Designing an antibody Fv against the Acinetobacter tape measure protein

Starting design: VH: QVQLQQSGAELVRPGTSVKISCKASGYTFTKYVNGWVKQRPGHGLEWIGDILLGFRMINYNEKFKGKATLTADTSSSTAYMQLSSLTSEDSAVYFCATERYGIIYWGQGTTLTVSS VL: DIQMTQSSSSFSVSLGDRTTITCKASEDISNYLAWFQQKPGNAPRLLISGASNLQTGVPSRFSGSGSGKDYTLSITSLQTEDVATYYCQQRYIDPYTFGGGTKLEIK

Target, the tape measure protein: FTHNATRTDQAQSAMDSLSKSMAKGKIDADAWISIVTGADNVIADMAKTTGKSEAEIRKLGAEGKASLSDLIKTLIATRDENEKLANNMENSVADGFT

Structure prediction before any mutation:
């Protein structure tokens, strides 16, 4: 049997990893891979909002050094394009910090 | 236009607490990071922490955990920082700041003097 | 945390002279460095981002350079309004940390 991730499964995995990262206050390398695989344009959007190159953002993520603050700032700024992910993120943070 | 207006200077005694406010205008308050910076002569600028209002997420500099408490009131577009157990080392100018697309907007600063 | 060191806390410079202010990071920050100017009684003002990208409205006599761990801010033809304290900040890895500042004075 082969397990192939579908686009829907990738999106769900990204949302789960982001929620876990928000609860921890950091993004590890495995969570980063899941987030960027399941969320379209997130690296390009982070480059726009932070001024970092896409290559550097990928490198930092692979090293477990992606900025959770920069990611959330990016999702806030691009909310219309990332509304599902941002809404799930807001609910998880509220639960984790209430 | 983005504006941050901080509360006025404070003169307080050691061992007390103080709460500094930062009222934001000219932008959607929940779409920006609201941060706080401490400035003392000879110590440069120190990031204290930031609050991401849309996500109720607060990031503290480890040095300031237990010293600073960040809160916000979205209905009044006001960020707050409370400093507790004040000592003379807390005497400084404190700035609130927000960031949009790599551009940083600053409040005017609030001078805190802790004196016996 | 990445430490940012500005080895000179102050210098005196004559009007019209060129001066440089240095900033050293404890690790490679890949040019994600900002320079701020602060005059007494004012908030800091962003001058340069990305080590060398001059902000809108900043005079062209200001420039930034460097790579890796070592960065400089240069001011050519110093003016009286350039009397200020200058801070670097790394914006590579959280927390984004500042140098201790360098105060520029006129002889």
């Amino acid at each position: 049997f082969t397990h192939n991730a579908t686009r829907t499964d990738q999106a769900q995995s990204a949302m789960d990893s982001l929620s876990k990262s928000m609860a921890k206050g950091k993004i590890d390398a495995d969570a980063w891979i899941s987030i960027v695989t399941g969320a379209d344009n997130v690296i390009a959007d982070m480059a726009k909002t932070t001024g970092k190159s896409e290559a550097e953002i990928r490198k930092l993520g692979a090293e477990g050094k992606a900025s959770l603050s920069d990611l959330i700032k990016t999702l806030i700024a691009t909310r219309d394009e990332n509304e599902k992910l941002a809404n799930n993120m807001e609910n998880s943070v509220a639960d984790g910090f209430t | 236009q983005v504006q941050l207006q901080q509360s006025g200077a404070e003169l307080v005694r050691p061992g007390t607490s103080v709460k500094i406010s930062c009222k934001a205008s000219g932008y959607t308050f929940t779409k920006y990071v609201n941060g706080w910076v401490k400035q003392r002569p000879g110590h440069g600028l120190e990031w204290i922490g930031d609050i991401l209002l849309g996500f109720r997420m607060i990031n503290y500099n480890e040095k300031f955990k237990g010293k600073a408490t960040l809160t916000a009131d979205t209905s009044s577009s006001t960020a707050y920082m409370q400093l507790s157990s004040l000592t003379s080392e807390d005497s400084a100018v404190y700035f609130c700041a927000t960031e949009r697309y790599g551009i940083i907007y600053w409040g005017q600063g609030t001078t805190l003097t802790v004196s016996s | 945390d990445i430490q940012m060191t500005q080895s000179s806390s102050s210098f005196s410079v004559s009007l019209g002279d060129r001066t440089t202010i240095t900033c050293k990071a404890s690790e490679d920050i890949s040019n994600y460095l900002a320079w701020f100017q602060q005059k007494p009684g004012n908030a800091p003002r962003l001058l340069i981002s990305g080590a060398s990208n001059l902000q809108t409205g900043v005079p062209s006599r200001f420039s930034g350079s460097g790579s890796g761990k070592d960065y400089t801010l240069s001011i050519t033809s110093l003016q009286t309004e350039d009397v200020a304290t200058y801070y670097c900040q790394q914006r590579y890895i959280d927390p984004y940390t500042f140098g201790g500042g360098t105060k520029l004075e006129i002889k």

Binder residues carry VH or VL, all others are the target's, and numbering is sequential along each chain. All structures and binding outcomes come from evaluating computer-modelled interfaces, not from measurement.

Initially, VH Leu52 and VH Phe55 in CDR-H2 cover hydrophobic surface around Ile72, while VH Glu99 in CDR-H3 pairs with Lys73. VL Tyr32 in CDR-L1 and VL Tyr92 in CDR-L3 meet Lys52 and Glu56.

1. Problem: VH Glu99 salt-bridges Lys73; VL Tyr32 contacts Lys52 and Glu56 and hydrogen-bonds Ser53's backbone. Do VH p.Glu99Asp and VL p.Tyr32Phe undermine the starting design? Solution: Yes, predicted binding suffers greatly. No reliable pose emerges; the shorter acid may miss Lys73, or the lost hydroxyl may matter.

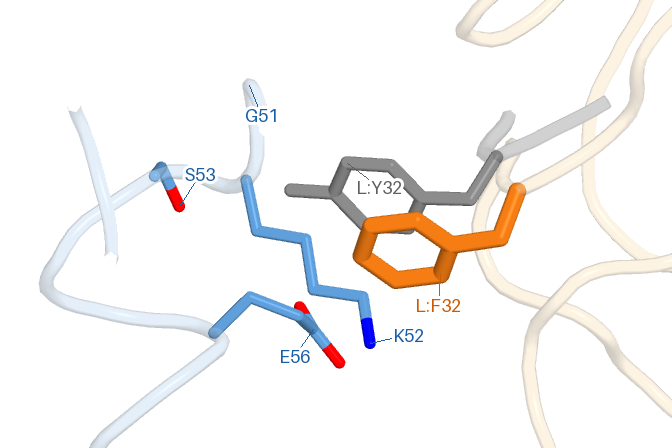
VL p.Tyr32Phe overlaid on the earlier pose near Lys52 and Glu56 (old side chain gray, new orange, target blue). Only one of the repeated predictions is pictured each time, with dashes for its possible hydrogen bonds; only those that persist from model to model count as bonds in the text.

2. Problem: VH Phe55 touches Met22, Ile72, Ile76 and Met89; VL Tyr92 hydrogen-bonds Lys52 and Glu56 and touches Leu60. With VH p.Phe55Leu and VL p.Tyr92Pro, do we lose affinity? Solution: Yes, predicted affinity falls sharply. The mutant cannot be placed confidently. Leucine may cover too little surface, and proline may distort CDR-L3.

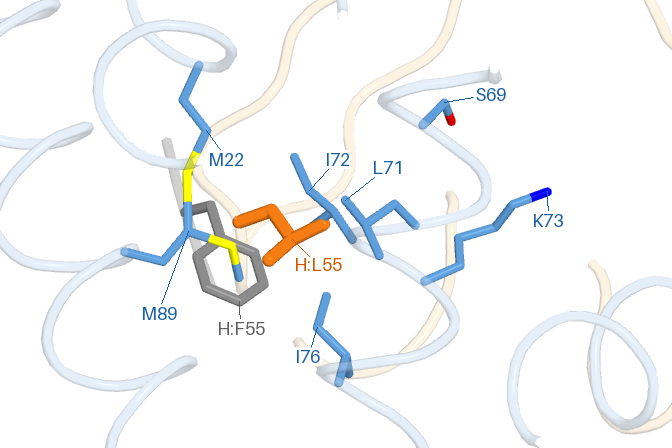
VH p.Phe55Leu overlaid on the earlier pose near Ile72, Ile76 and Met89.

3. Problem: VH Tyr101 rests against Thr49 and Ala77; framework VL Ser49 lacks steady contact. What's the binding outcome of VH p.Tyr101Leu with VL p.Ser49Thr? Solution: A predicted improvement, and both changes carry forward. VH Leu101 keeps Ala77, while VL Thr49 grazes Thr50 and Gly51. Leucine may fit this helical surface better, though neither change is tested alone.

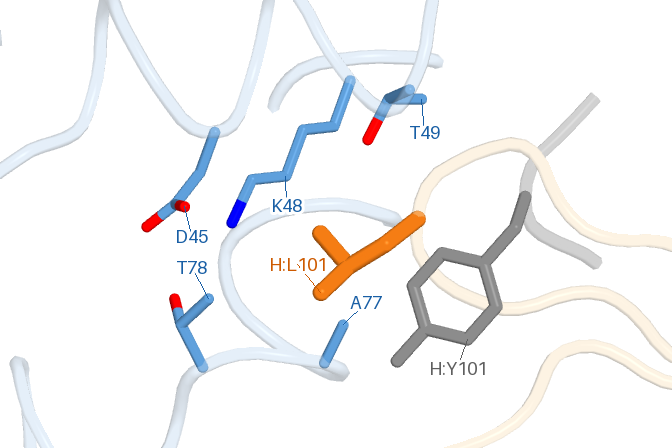
VH p.Tyr101Leu near Thr49 and Ala77.

4. Problem: VH Leu52 now touches Ile72 and Ile76, VL Ser30's backbone hydrogen-bonds Lys52, and VL Tyr92 grazes Lys65 and Ser67. Do VH p.Leu52Ile, VL p.Ser30Tyr and VL p.Tyr92Phe undermine the best design so far? Solution: No, they are predicted to build on it, and all stay. VH Ile52 touches Ile76, VL Tyr30 adds Leu60 and Lys65, VL Phe92 presses against Lys65, and VL Tyr32 gains Thr50. The rings plausibly shelter leucine and lysine's hydrocarbon stem.

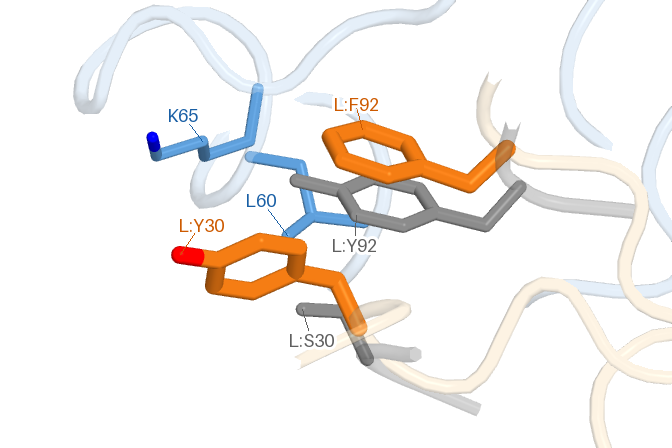
VL p.Ser30Tyr and VL p.Tyr92Phe near Leu60 and Lys65.

5. Problem: VH Leu101 touches Lys48 and Ala77, VL Tyr30 covers Leu60 and Lys65, and VL Thr49 skims Thr50 and Gly51. With VH p.Leu101Tyr, VL p.Tyr30Ser and VL p.Thr49Ser, do we lose affinity? Solution: Yes, computed affinity falls steeply, with no dependable pose. VH Ile52 and VL Phe92 apparently cannot sustain the gains by themselves.

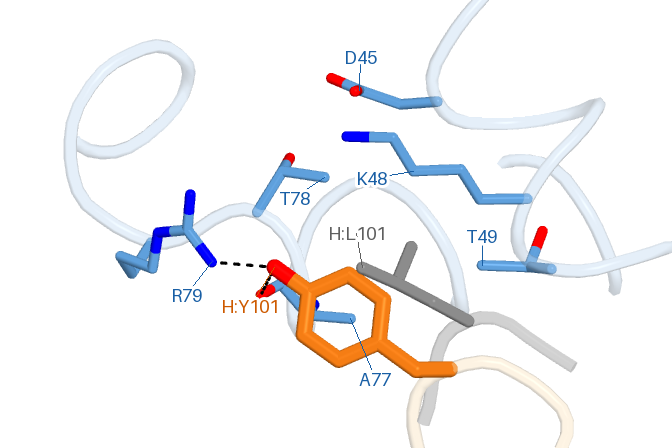
VH p.Leu101Tyr near Lys48 and Ala77.

6. Problem: VL Thr49 skims Thr50 and Gly51; VL Asn53 touches Gly51. What's the binding outcome of VL p.Thr49Gln with VL p.Asn53Gln? Solution: No meaningful predicted shift, so neither stays. Both glutamines contact Gly51, and VL Gln49 also touches Thr50 and hydrogen-bonds the target's Thr49 backbone. Losing VH Glu99's salt bridge and VL Tyr32's Thr50 contact may offset this.

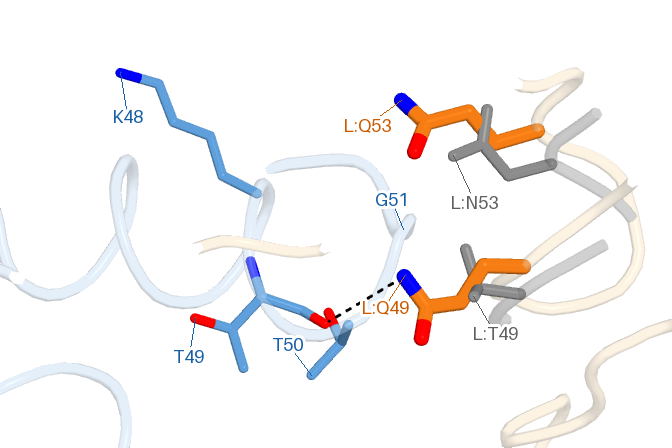
VL p.Thr49Gln and VL p.Asn53Gln near Thr50 and Gly51.

7. Problem: VH Leu101 touches Lys48 and Ala77; VL Tyr30 and VL Tyr32 both engage Lys52, Leu60 and Lys65. Do VH p.Leu101Met, VL p.Tyr30Glu and VL p.Tyr32Phe undermine the best design so far? Solution: Yes, severely, in the prediction. Methionine keeps only Ala77, phenylalanine only Lys52, and glutamate approaches Glu56. Hydrogen bonds from VL Asn31 and VL Tyr96 also disappear. Charge repulsion and lost bonding probably contribute.

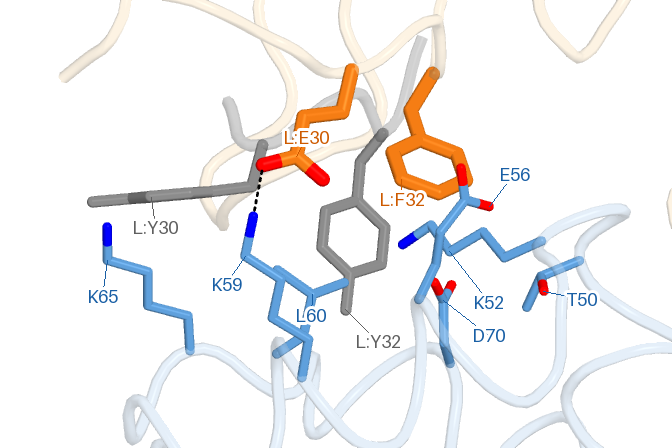
VL p.Tyr32Phe and VL p.Tyr30Glu near Lys52 and Glu56.

8. Problem: VL Tyr30 covers Leu60, VL Tyr32 hydrogen-bonds the Lys65 and Ser67 backbones, and VL Gly50 bonds backbone-to-backbone with Thr50. With VL p.Tyr30Gln, VL p.Tyr32Arg and VL p.Gly50Gln, do we lose affinity? Solution: Yes, modelled affinity plunges, and placement is uncertain. Nearby lysines may repel arginine, and replacing glycine may crowd Thr50.

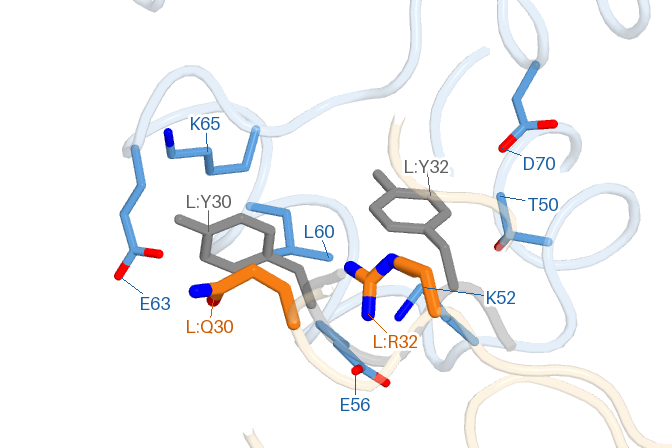
VL p.Tyr32Arg and VL p.Tyr30Gln overlaid on the earlier pose near Lys52 and Lys65.

9. Problem: VH Leu53 has no consistent contact; VL Asp94 brushes Ser69. What's the binding outcome of VH p.Leu53Thr with VL p.Asp94Tyr? Solution: A computed improvement, and both are kept. VH Thr53 still lacks a partner, VL Tyr94 lies against Ser69, and VH Asp50 gains a salt bridge to Lys73. The ring may help seat this helix, though threonine could act indirectly.

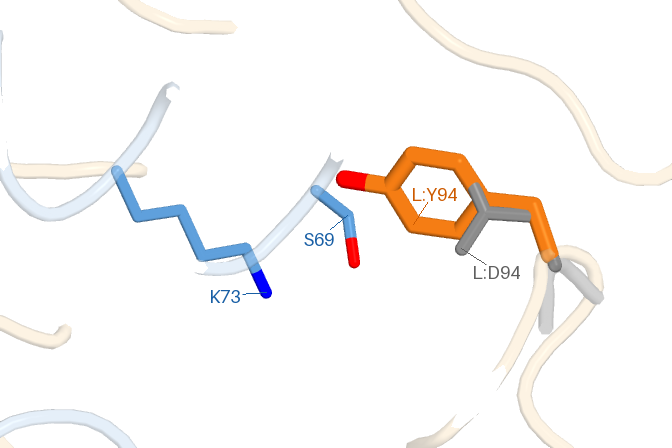
VL p.Asp94Tyr near Ser69 and Lys73.

10. Problem: VH Met57 touches Ile72 and Val93, VH Arg100 hydrogen-bonds Ala77's backbone, and VH Leu101 touches Lys48 and Ala77. Do VH p.Met57Val, VH p.Arg100Asn and VH p.Leu101Phe undermine the best design so far? Solution: Yes, predicted binding is far weaker. Phenylalanine adds Asp45 and Thr78, but valine merely grazes Val93, asparagine barely reaches Ala77, and VH Asp50's salt bridge breaks. The shortened side chains probably lack reach.

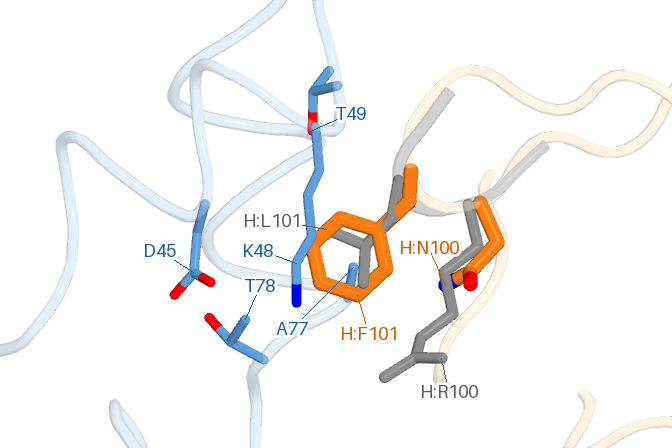
VH p.Leu101Phe and VH p.Arg100Asn near Lys48 and Ala77.

11. Problem: VH Leu101 meets Lys48 and Ala77; VL Phe92 touches Lys65, and its backbone hydrogen-bonds Ser67. With VH p.Leu101Ser and VL p.Phe92Arg, do we lose affinity? Solution: Yes, expected affinity drops heavily, without a trustworthy pose. Serine likely sacrifices hydrophobic packing, while arginine may repel Lys65.

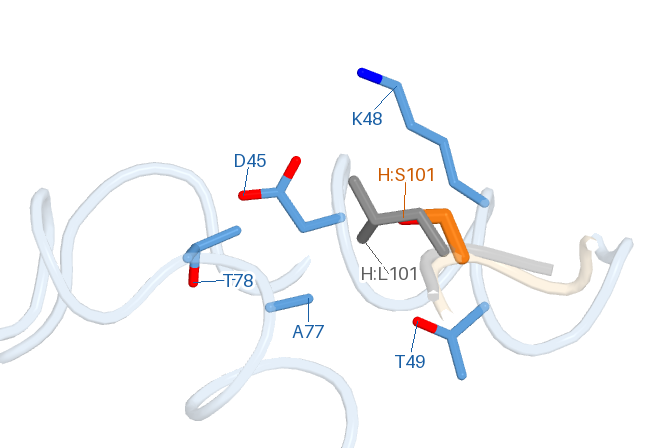
VH p.Leu101Ser overlaid on the earlier pose near Lys48 and Ala77.

12. Problem: VH Phe55 covers Ile76, Met89 and Glu90; VH Arg100 holds Ala77. What's the binding outcome of VH p.Phe55Tyr with VH p.Arg100Lys? Solution: A predicted reduction. The pose shifts: tyrosine meets Asn41, Ala44 and Lys48 and hydrogen-bonds Asp45, while lysine brushes Asp40. The hydroxyl may suit the original hydrophobic patch poorly, and lysine may not reproduce arginine's bonding.

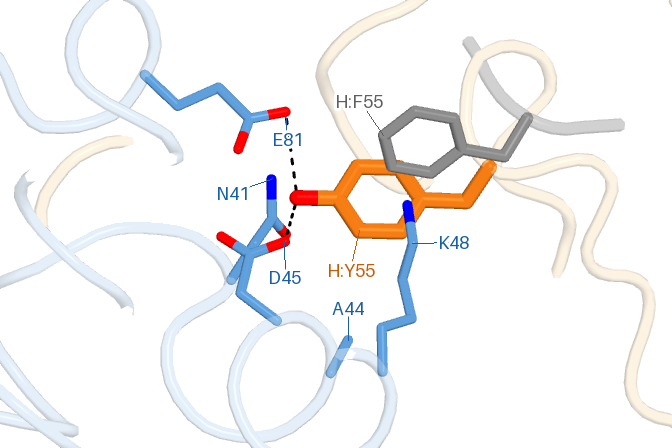
VH p.Phe55Tyr near Asp45 and Lys48, with the old binder overlaid on the mutant's pose.

13. Problem: VH Val33 touches Lys73; VH Arg100 holds Ala77. Do VH p.Val33Trp and VH p.Arg100Ile undermine the best design so far? Solution: Yes, modelled binding deteriorates greatly, leaving no convincing pose. Tryptophan may crowd Lys73, and isoleucine's side chain cannot hydrogen-bond.

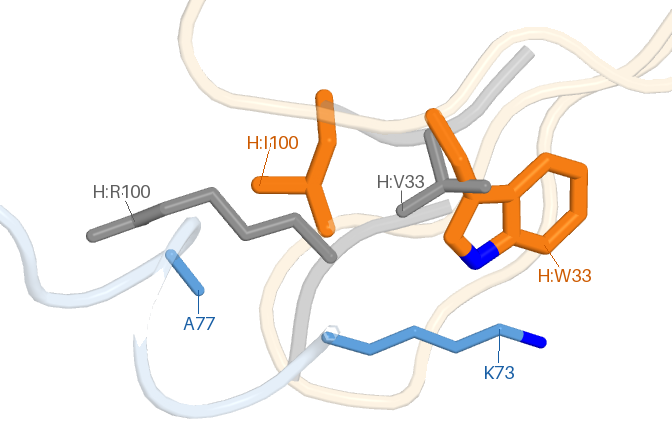
VH p.Arg100Ile and VH p.Val33Trp overlaid on the earlier pose near Lys73 and Ala77.

14. Problem: VH Lys31 touches Arg79 and salt-bridges Asp80, VL Tyr32 grips the Lys65–Ser67 loop, and VL Tyr96 hydrogen-bonds Ser69 and Lys73. With VH p.Lys31Arg, VL p.Tyr32Asn and VL p.Tyr96Gln, do we lose affinity? Solution: Yes, predicted affinity falls. Arginine preserves the salt bridge, but both amides make only glancing contacts, and VL Asn31 loses its bond to Lys52. Amides seem too small to replace these rings.

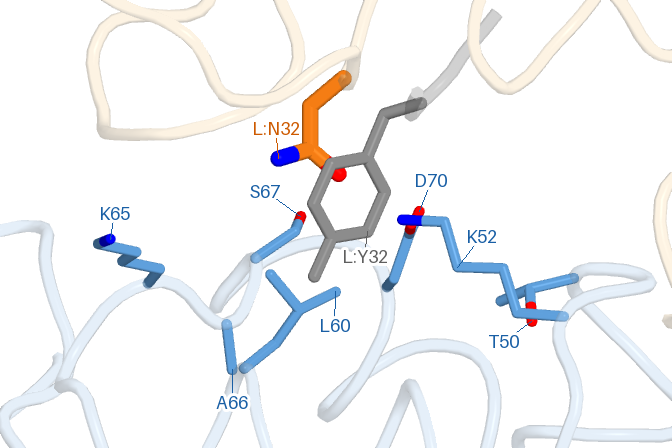
VL p.Tyr32Asn near Lys52, Lys65 and Asp70.

15. Problem: VH Met57 touches Ile72 and Val93, VH Ile58 skims Ala94 through Gly96, and VH Leu101 meets Lys48 and Ala77. What's the binding outcome of VH p.Met57Glu, VH p.Ile58Thr and VH p.Leu101Tyr? Solution: A large predicted reduction. In an altered pose, glutamate and threonine lack steady contacts, while tyrosine meets Gly38 and Asp40. A charge probably suits the Ile72 and Val93 surface poorly.

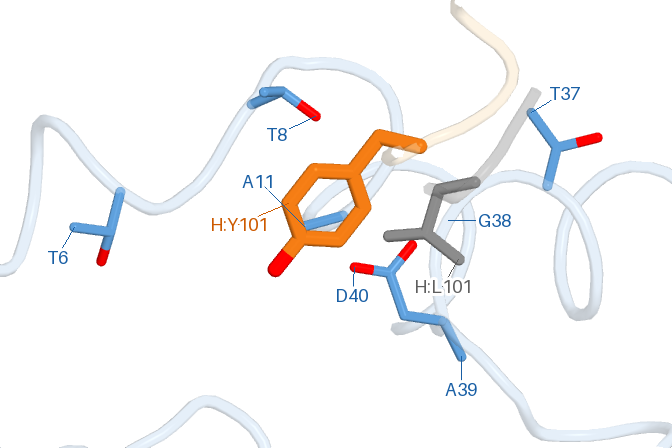
VH p.Leu101Tyr near Gly38 and Asp40, with the old binder overlaid on the mutant's pose.

The best design overall is mutant 9, which also carries the changes from mutants 3 and 4 and is predicted to bind far better than the start: VH: QVQLQQSGAELVRPGTSVKISCKASGYTFTKYVNGWVKQRPGHGLEWIGDIITGFRMINYNEKFKGKATLTADTSSSTAYMQLSSLTSEDSAVYFCATERLGIIYWGQGTTLTVSS VL: DIQMTQSSSSFSVSLGDRTTITCKASEDIYNYLAWFQQKPGNAPRLLITGASNLQTGVPSRFSGSGSGKDYTLSITSLQTEDVATYYCQQRFIYPYTFGGGTKLEIK

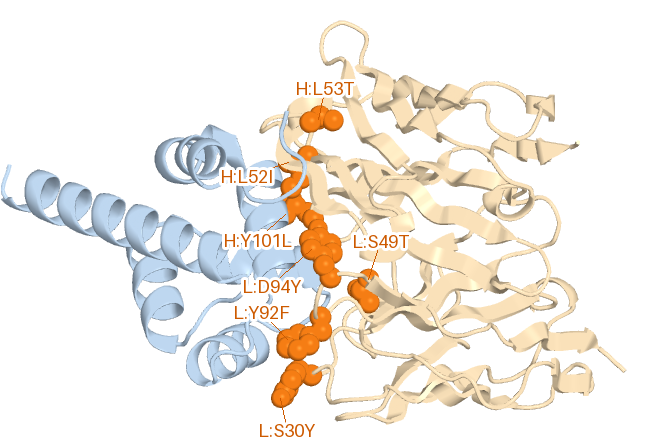
The final complex, with target pale blue, binder pale orange and changed side chains as orange spheres.

For this target, the predictions favor hydrophobic VH Ile52, VH Phe55 and VH Met57 over Ile72, Ile76, Met89 and Val93, with VH Arg100 and medium-sized VH Leu101 against Ala77. Around Lys73 they favor small VH Val33 and two acids, VH Asp50 and VH Glu99. They also favor aromatic rings at VL positions 30, 32, 92, 94 and 96, with hydrogen-bonding tyrosines at 32 and 96.

Because every mutant combines changes, individual preferences remain inferences. The predictions argue against trading those rings for charged or small polar residues, shortening VH Glu99 or VH Arg100, enlarging VH Val33 or VL Gly50, and putting polar groups on the hydrophobic patch.